Side-chain swaps in a minibinder for a sulfatase-modifying factor enzyme-like domain

How does a small helical protein get a grip on a surface made mostly of loops, where aromatic rings lie right beside charged groups? The rings favor being covered, while the charges are costly to take out of water unless they find a partner. That was the problem posed by our target, a sulfatase-modifying factor enzyme-like domain-containing protein.

Here is the target sequence: MAITMIEIPASQEIKSFRIGKYPVTQIQYQAVMGANPSYFQGNPQNPVENVSWNDAQAFCQKLSKATGKQYRLPTEAEWEYACRAGTTTEYYFGDDYRQLGDYAWYFDNSQGTTHPVGLKLPNAWGLYDMHGNVWEWCQNSCVRGGSWGISSNLCRSAIRDHDLYLRGFRDYDIGFRVAETIRPTLLAEEMWEAQMPEPYKDMILSEVIEYLDNLKTKDEKEKLLTAIFWSGFQTSLDHIEDYTDS

And here is the starting minibinder, 93 residues long: DYVEELLELIKELPMTSEEYRFILDKIKGLSPRVQAFFILRKLKFIAQKQGNKEIVEKLLEIMDDENFSDSVTKEDAKKLWDALVEGLKKEEQ

Every structure and outcome here was predicted by computer, and none has been tested at the bench. Each variant was built on the best design so far, which I will call the current lead. I will always label the target's residues as such, so any other residue belongs to the binder.

We begin with F45G/D64L/E66R. In the starting design, F45 on helix 3 rested against target Y39, W148 and Y172, D64 on helix 4 hydrogen-bonded to target S151, and E66, in a loop, formed a salt bridge with target R156. Against that design, the variant's predicted binding was judged worse. It had no reliable bound arrangement to inspect, but removing a ring, discarding a hydrogen bond and reversing a charge could each have hurt.

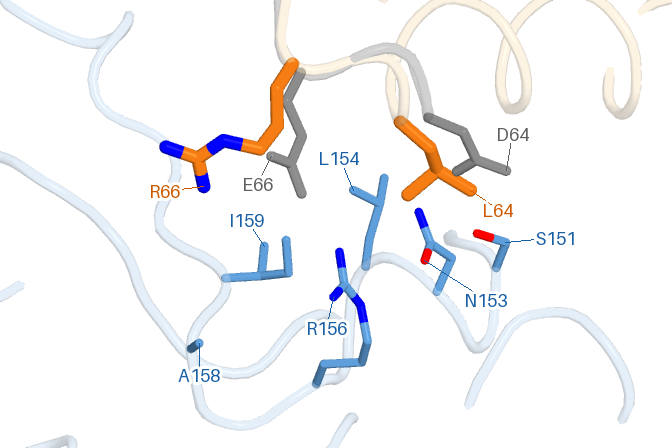
D64L and E66R, overlaid on the earlier design's pose near target S151 and R156, with old side chains in gray, new ones in orange and target residues in blue. In every panel, a dashed line is a polar contact in that particular model; some don't hold up in repeat predictions, and the text doesn't count them.

R33K/R41K exchanged arginine for lysine along helix 3. R33 had hydrogen-bonded to target H162, and R41 had paired with target D161, D171 and D173. These swaps yielded a looser predicted binder, whose placement was uncertain. Lysine keeps the charge but lacks arginine's broad fan of hydrogen-bond donors, which may have mattered at either position in this background.

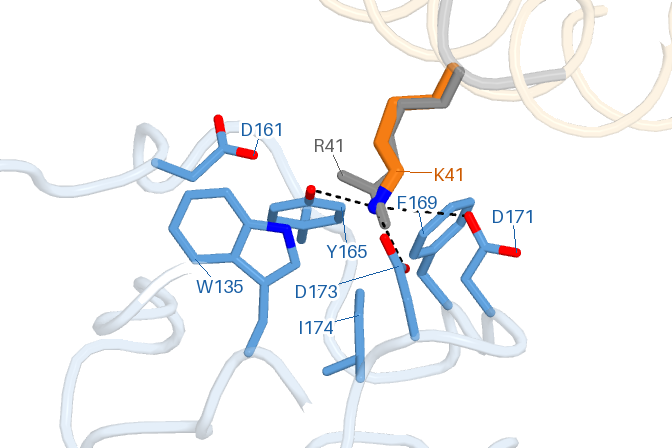
R41K among target D161, D171 and D173.

R33S/K44G/F45H changed R33 and F45 again, along with K44, which reached from helix 3 to hydrogen-bond with the backbone of target G149. Carrying these swaps, the modelled complex appeared less stable than the current lead. Its contacts could not be trusted. Shorter side chains may have fallen out of reach, and glycine may have loosened the helix.

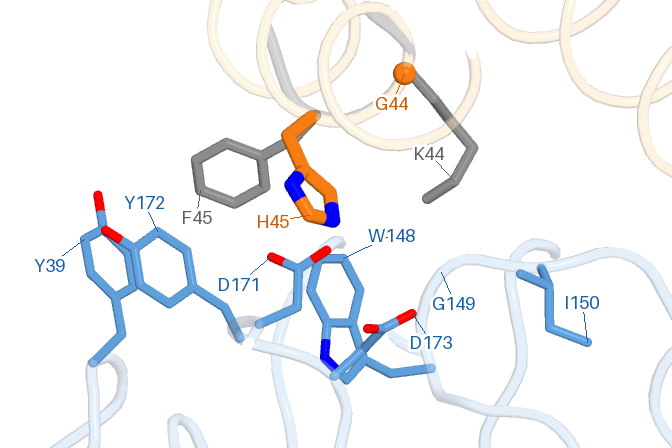
F45H and K44G, overlaid on the earlier design's pose near target Y39, W148, G149 and Y172.

Next came F37R/M63V. F37 on helix 3 lay against target D161, while M63 on helix 4 only grazed target I150 and L154. This binder was a weaker predicted hit than the current lead and took up no clear position. An arginine near an aspirate sounds attractive, but perhaps it could not replace the ring's packing, or valine was too short for its hydrophobic neighbors.

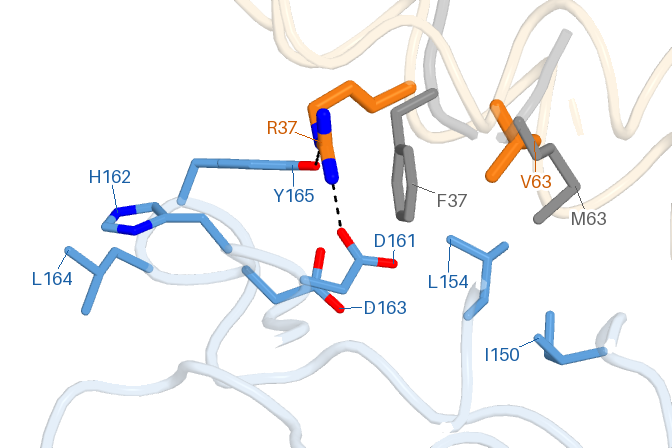
F37R and M63V with target I150, L154 and D161.

In L30F/K42T/K49E, the loop residue L30 had touched target L166. On helix 3, K42 had no consistent partner and K49 hydrogen-bonded to target Y39. Compared with the current lead, computed binding was judged worse, with no dependable geometry. One possibility is that losing both lysines and adding a glutamate suited this aspartate-rich site poorly.

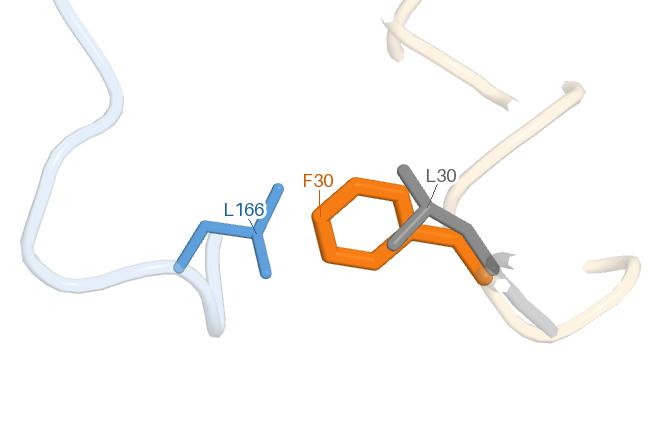
L30F, overlaid on the earlier design's pose beside target L166.

R41K/N52D combined the lysine swap facing the target's aspartates with a change at N52, a loop residue without a lasting contact. Together they yielded a binder predicted to hold more loosely, and its location was unresolved. Because R41K again had company, the loss could not be assigned to it.

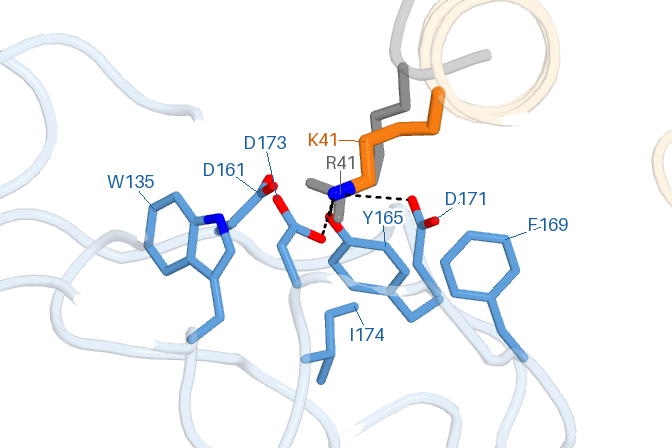
R41K with target D161, F169, D171 and D173.

V34Q/F38V altered helix 3, where V34 made no regular contact and F38 leaned on target F169. With these swaps, the predicted complex appeared more stable, and the variant became the current lead. V38 still met target F169, and Q34 brushed target D163, Y165 and L166, although R33 lost its original hydrogen bond to target H162. Glutamine's polar reach may have suited that loop, or the smaller valine may have eased the fit.

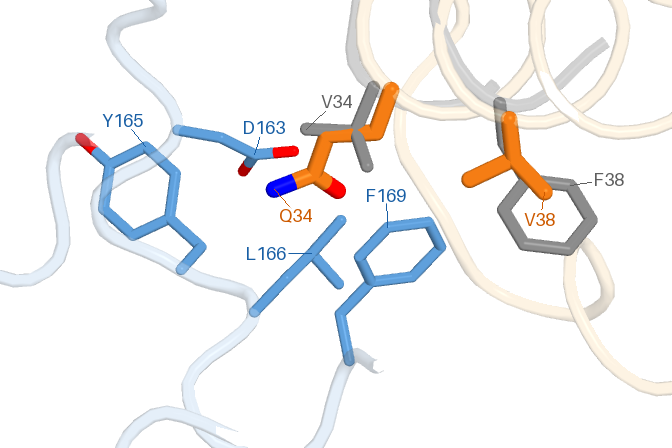
V34Q and F38V beside target D163, Y165, L166 and F169.

On that background, K44H/E66W replaced the lysine bonded to the backbone of target G149 and the glutamate paired with target R156. The result was a comparable predicted hit, so the current lead stayed. H44 kept the backbone bond and settled against target G149, W66 only skimmed target L164, and F37 lost a contact with target D163. The salt bridge seemed dispensable here, unless the histidine made up for it.

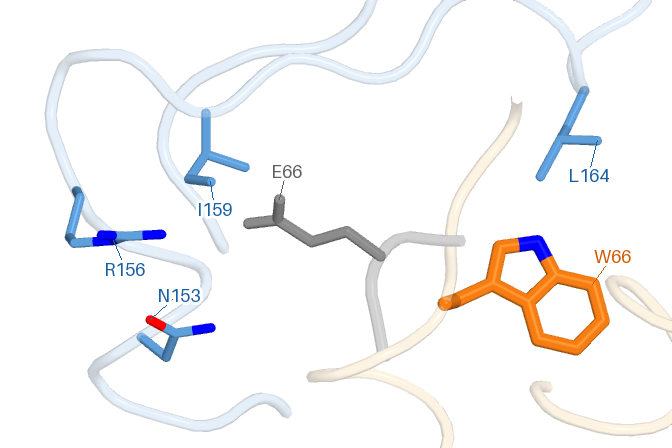
E66W near target R156 and L164.

R33V/E66D shortened that same glutamate, together with R33, which in the current lead hydrogen-bonded to the backbone of target H162. Its modelled binding was judged worse. V33 made only glancing contact with target D163, and D66 found no steady partner. Aspartate had the same charge as glutamate but apparently lacked the reach, though either swap could explain the outcome.

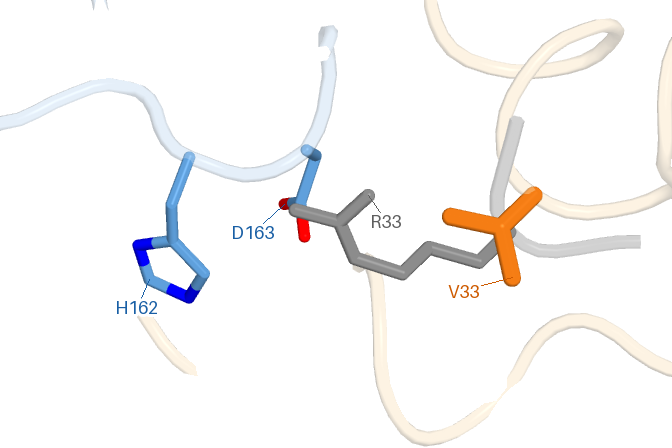
R33V beside target H162 and D163.

V56S/D64A took us to helix 4, where V56 sat against target F107 and D64 bonded to target S151. Applied to the current lead, it yielded a looser computed binder with no well-defined placement. Serine would offer an aromatic ring little hydrophobic surface, and alanine's side chain cannot accept a hydrogen bond.

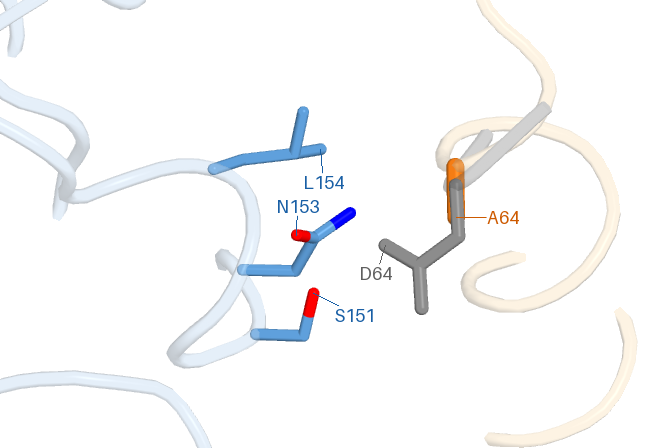
D64A near target S151, N153 and L154.

Then came K42N/F45I. In the current lead, K42 formed a salt bridge with target D171, and F45 nestled among target Y39, F40, W148 and Y172. Carrying this pair, the predicted complex appeared far less stable, and no trustworthy structure emerged. Isoleucine is hydrophobic, but its branched shape may have been a poor substitute for a flat ring, and a charge pair was removed at the same time.

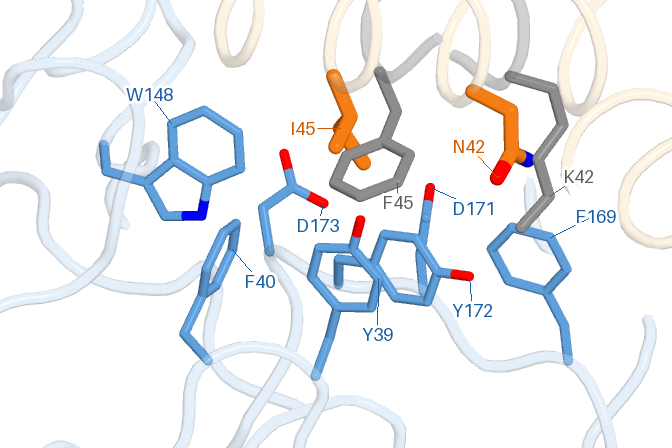
F45I and K42N with target Y39, F40, W148, D171 and Y172.

R41W/F45K changed that phenylalanine along with R41, which lay against target F169 and I174 and paired with target D171 and D173. This binder was a far weaker predicted hit than the current lead. With its contacts unresolved, I can only infer a mismatch: a bulky neutral ring facing acids, and a charge facing aromatics.

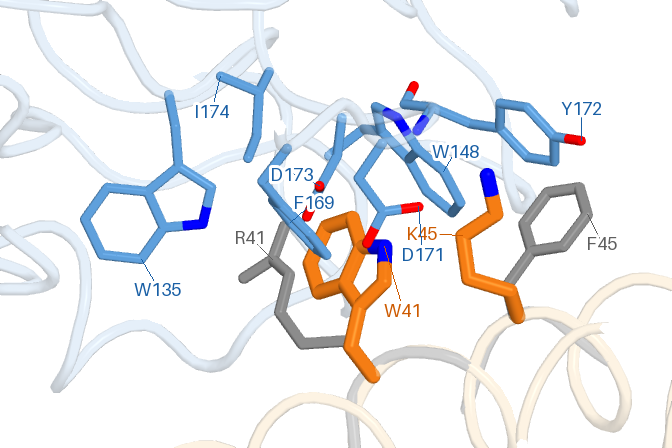
R41W and F45K, overlaid on the earlier design's pose near target W148, D171, Y172 and D173.

R41K/M63H altered the same arginine, plus the methionine lightly touching target I150 and L154. Its predicted binding was judged better, making it the current lead. K41 kept the salt bridges to target D171 and D173, while H63 pressed against target L154 and hydrogen-bonded to target D161. Q34 gained a bond to the backbone of target L164, and F37 moved from target D163 to target H162 and Y165. So lysine could serve here, and its different showing earlier may have reflected the accompanying swaps or the background.

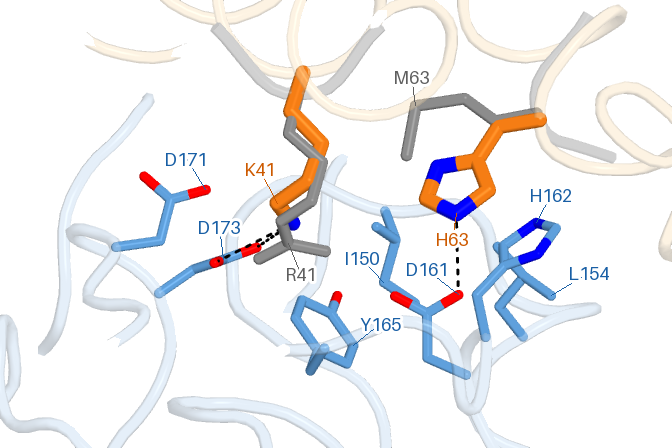
R41K and M63H with target L154, D161, D171 and D173.

K44F/E66T revisited the hydrogen bond to the backbone of target G149 and the salt bridge to target R156. It yielded a binder predicted to be far looser than the current lead, with no credible docked position. Unlike histidine, phenylalanine has no side-chain donor for that backbone. Giving up both polar links while adding a rigid ring may have been too much, although there were no contacts to confirm this.

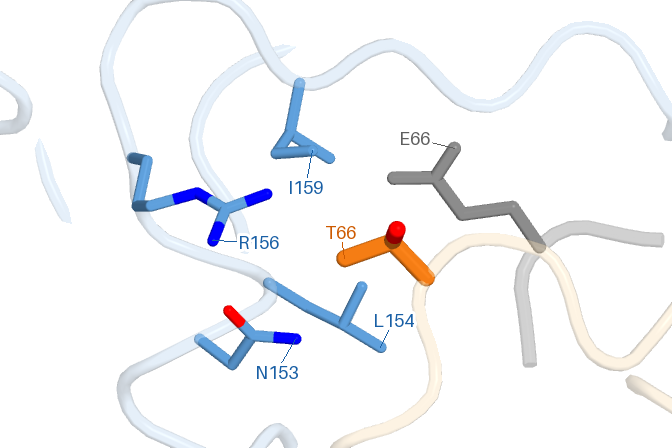
E66T near target N153, R156 and I159.

In F22Y/Q48N, F22 on helix 2 had just reached target Y172, and Q48 on helix 3 had rested on target F107 and G112. With these swaps, the modelled complex appeared more stable, and both were carried forward. N48 hydrogen-bonded to the backbone of target G112 and touched target W148, which F45 released. Q34 added packing with target L164, as did K41 with target Y165 and F169. Y22 had no persistent contact, which hints at the asparagine as the cause, but neither swap was tested alone.

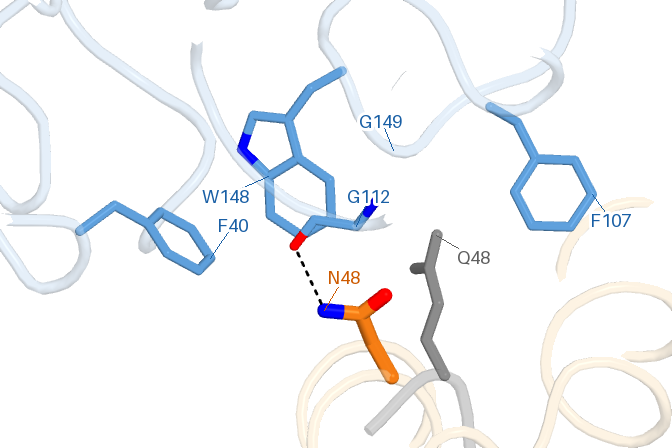
Q48N among target F107, G112 and W148.

K44L/N48Q/H63M restored two starting residues and replaced K44, by then only grazing target G149 and I150. N48 had been bonded to target G112, and H63 had engaged target L154, D161 and H162. This binder was a stronger predicted hit and became the current lead. It shifted on the target, with L44 and Q48 against target F107, and M63 against target I150, S151 and L154. Y22 now bonded to target D171 and lay on target Y172, and K26 bonded to the backbone of target R170, while some packing around target H162 and L164 was lost. Better hydrophobic coverage and the involvement of helix 2 plausibly outweighed the contacts given up.

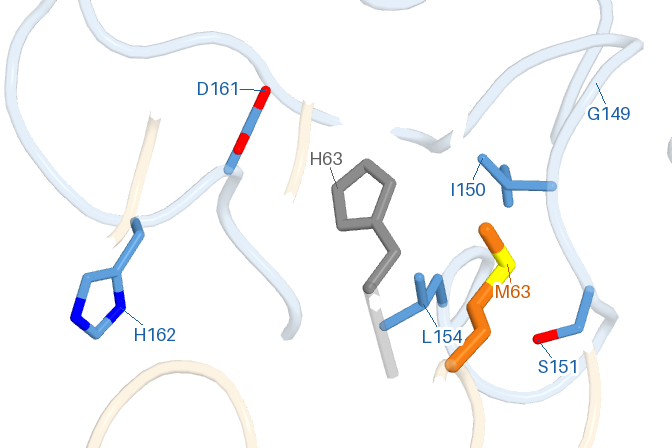
H63M with target I150, S151, L154 and D161.

F37H/K42H/L44M changed helix 3, where F37 now lay against target W135 and L154, K42 paired with target D171, and L44 covered target F107. Against the current lead, its computed binding was judged worse. H37 had no stable contact, H42 hydrogen-bonded to target D171 and Y172, and M44 stayed on target F107, amid mixed gains and losses elsewhere. The missing phenylalanine packing and salt bridge were both plausible causes.

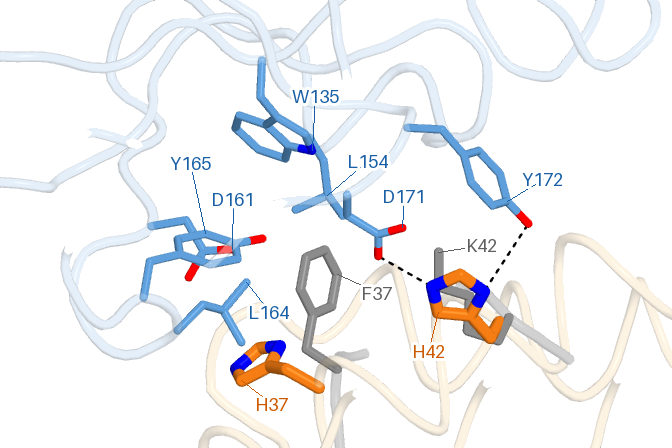
F37H and K42H with target W135, L154, D171 and Y172.

The best design overall was therefore the K44L/N48Q/H63M variant, which differed from the start by F22Y/V34Q/F38V/R41K/K44L. It was predicted to bind far better than the starting design, and its interface was modelled with confidence.

Here is its sequence: DYVEELLELIKELPMTSEEYRYILDKIKGLSPRQQAFVILKKLLFIAQKQGNKEIVEKLLEIMDDENFSDSVTKEDAKKLWDALVEGLKKEEQ

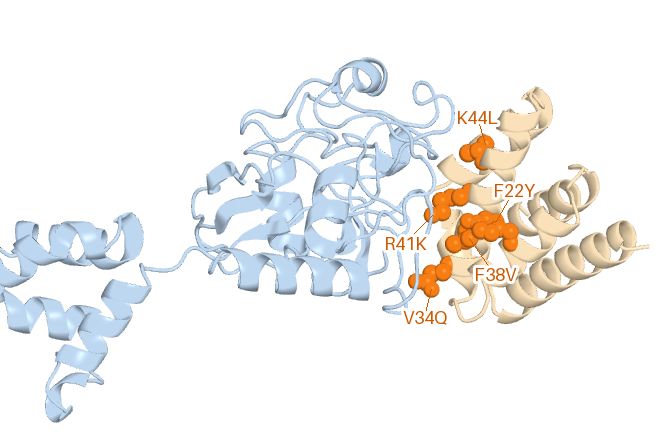
The whole final complex, with the target in pale blue, the binder in pale orange and the side chains that differ from the start as orange spheres.

So what does this target want? Since swaps always came in groups, the advice for any one position is an inference. The predictions favored an interface carried by helices 3 and 4, with phenylalanine at 45 against target F40 and W148, and at 37 against target W135 and L154. They favored L44, Q48, V56 and L60 gathered around target F107, and a flexible hydrophobic side chain at 63 beside target I150 and L154.

Around that packing, they favored positive charges at 41 and 42 facing target D173 and D171, and hydrogen-bonding side chains at 22, 34 and 64 for target D171, the backbone of target D163 and L164, and target S151, respectively. Glutamate at 66 reached target R156, though one variant did without it at no net predicted cost. The predictions disfavored combinations that replaced either phenylalanine, removed the positive charges facing the aspartates, put glycine into helix 3, or trimmed away the contacts of helix 4.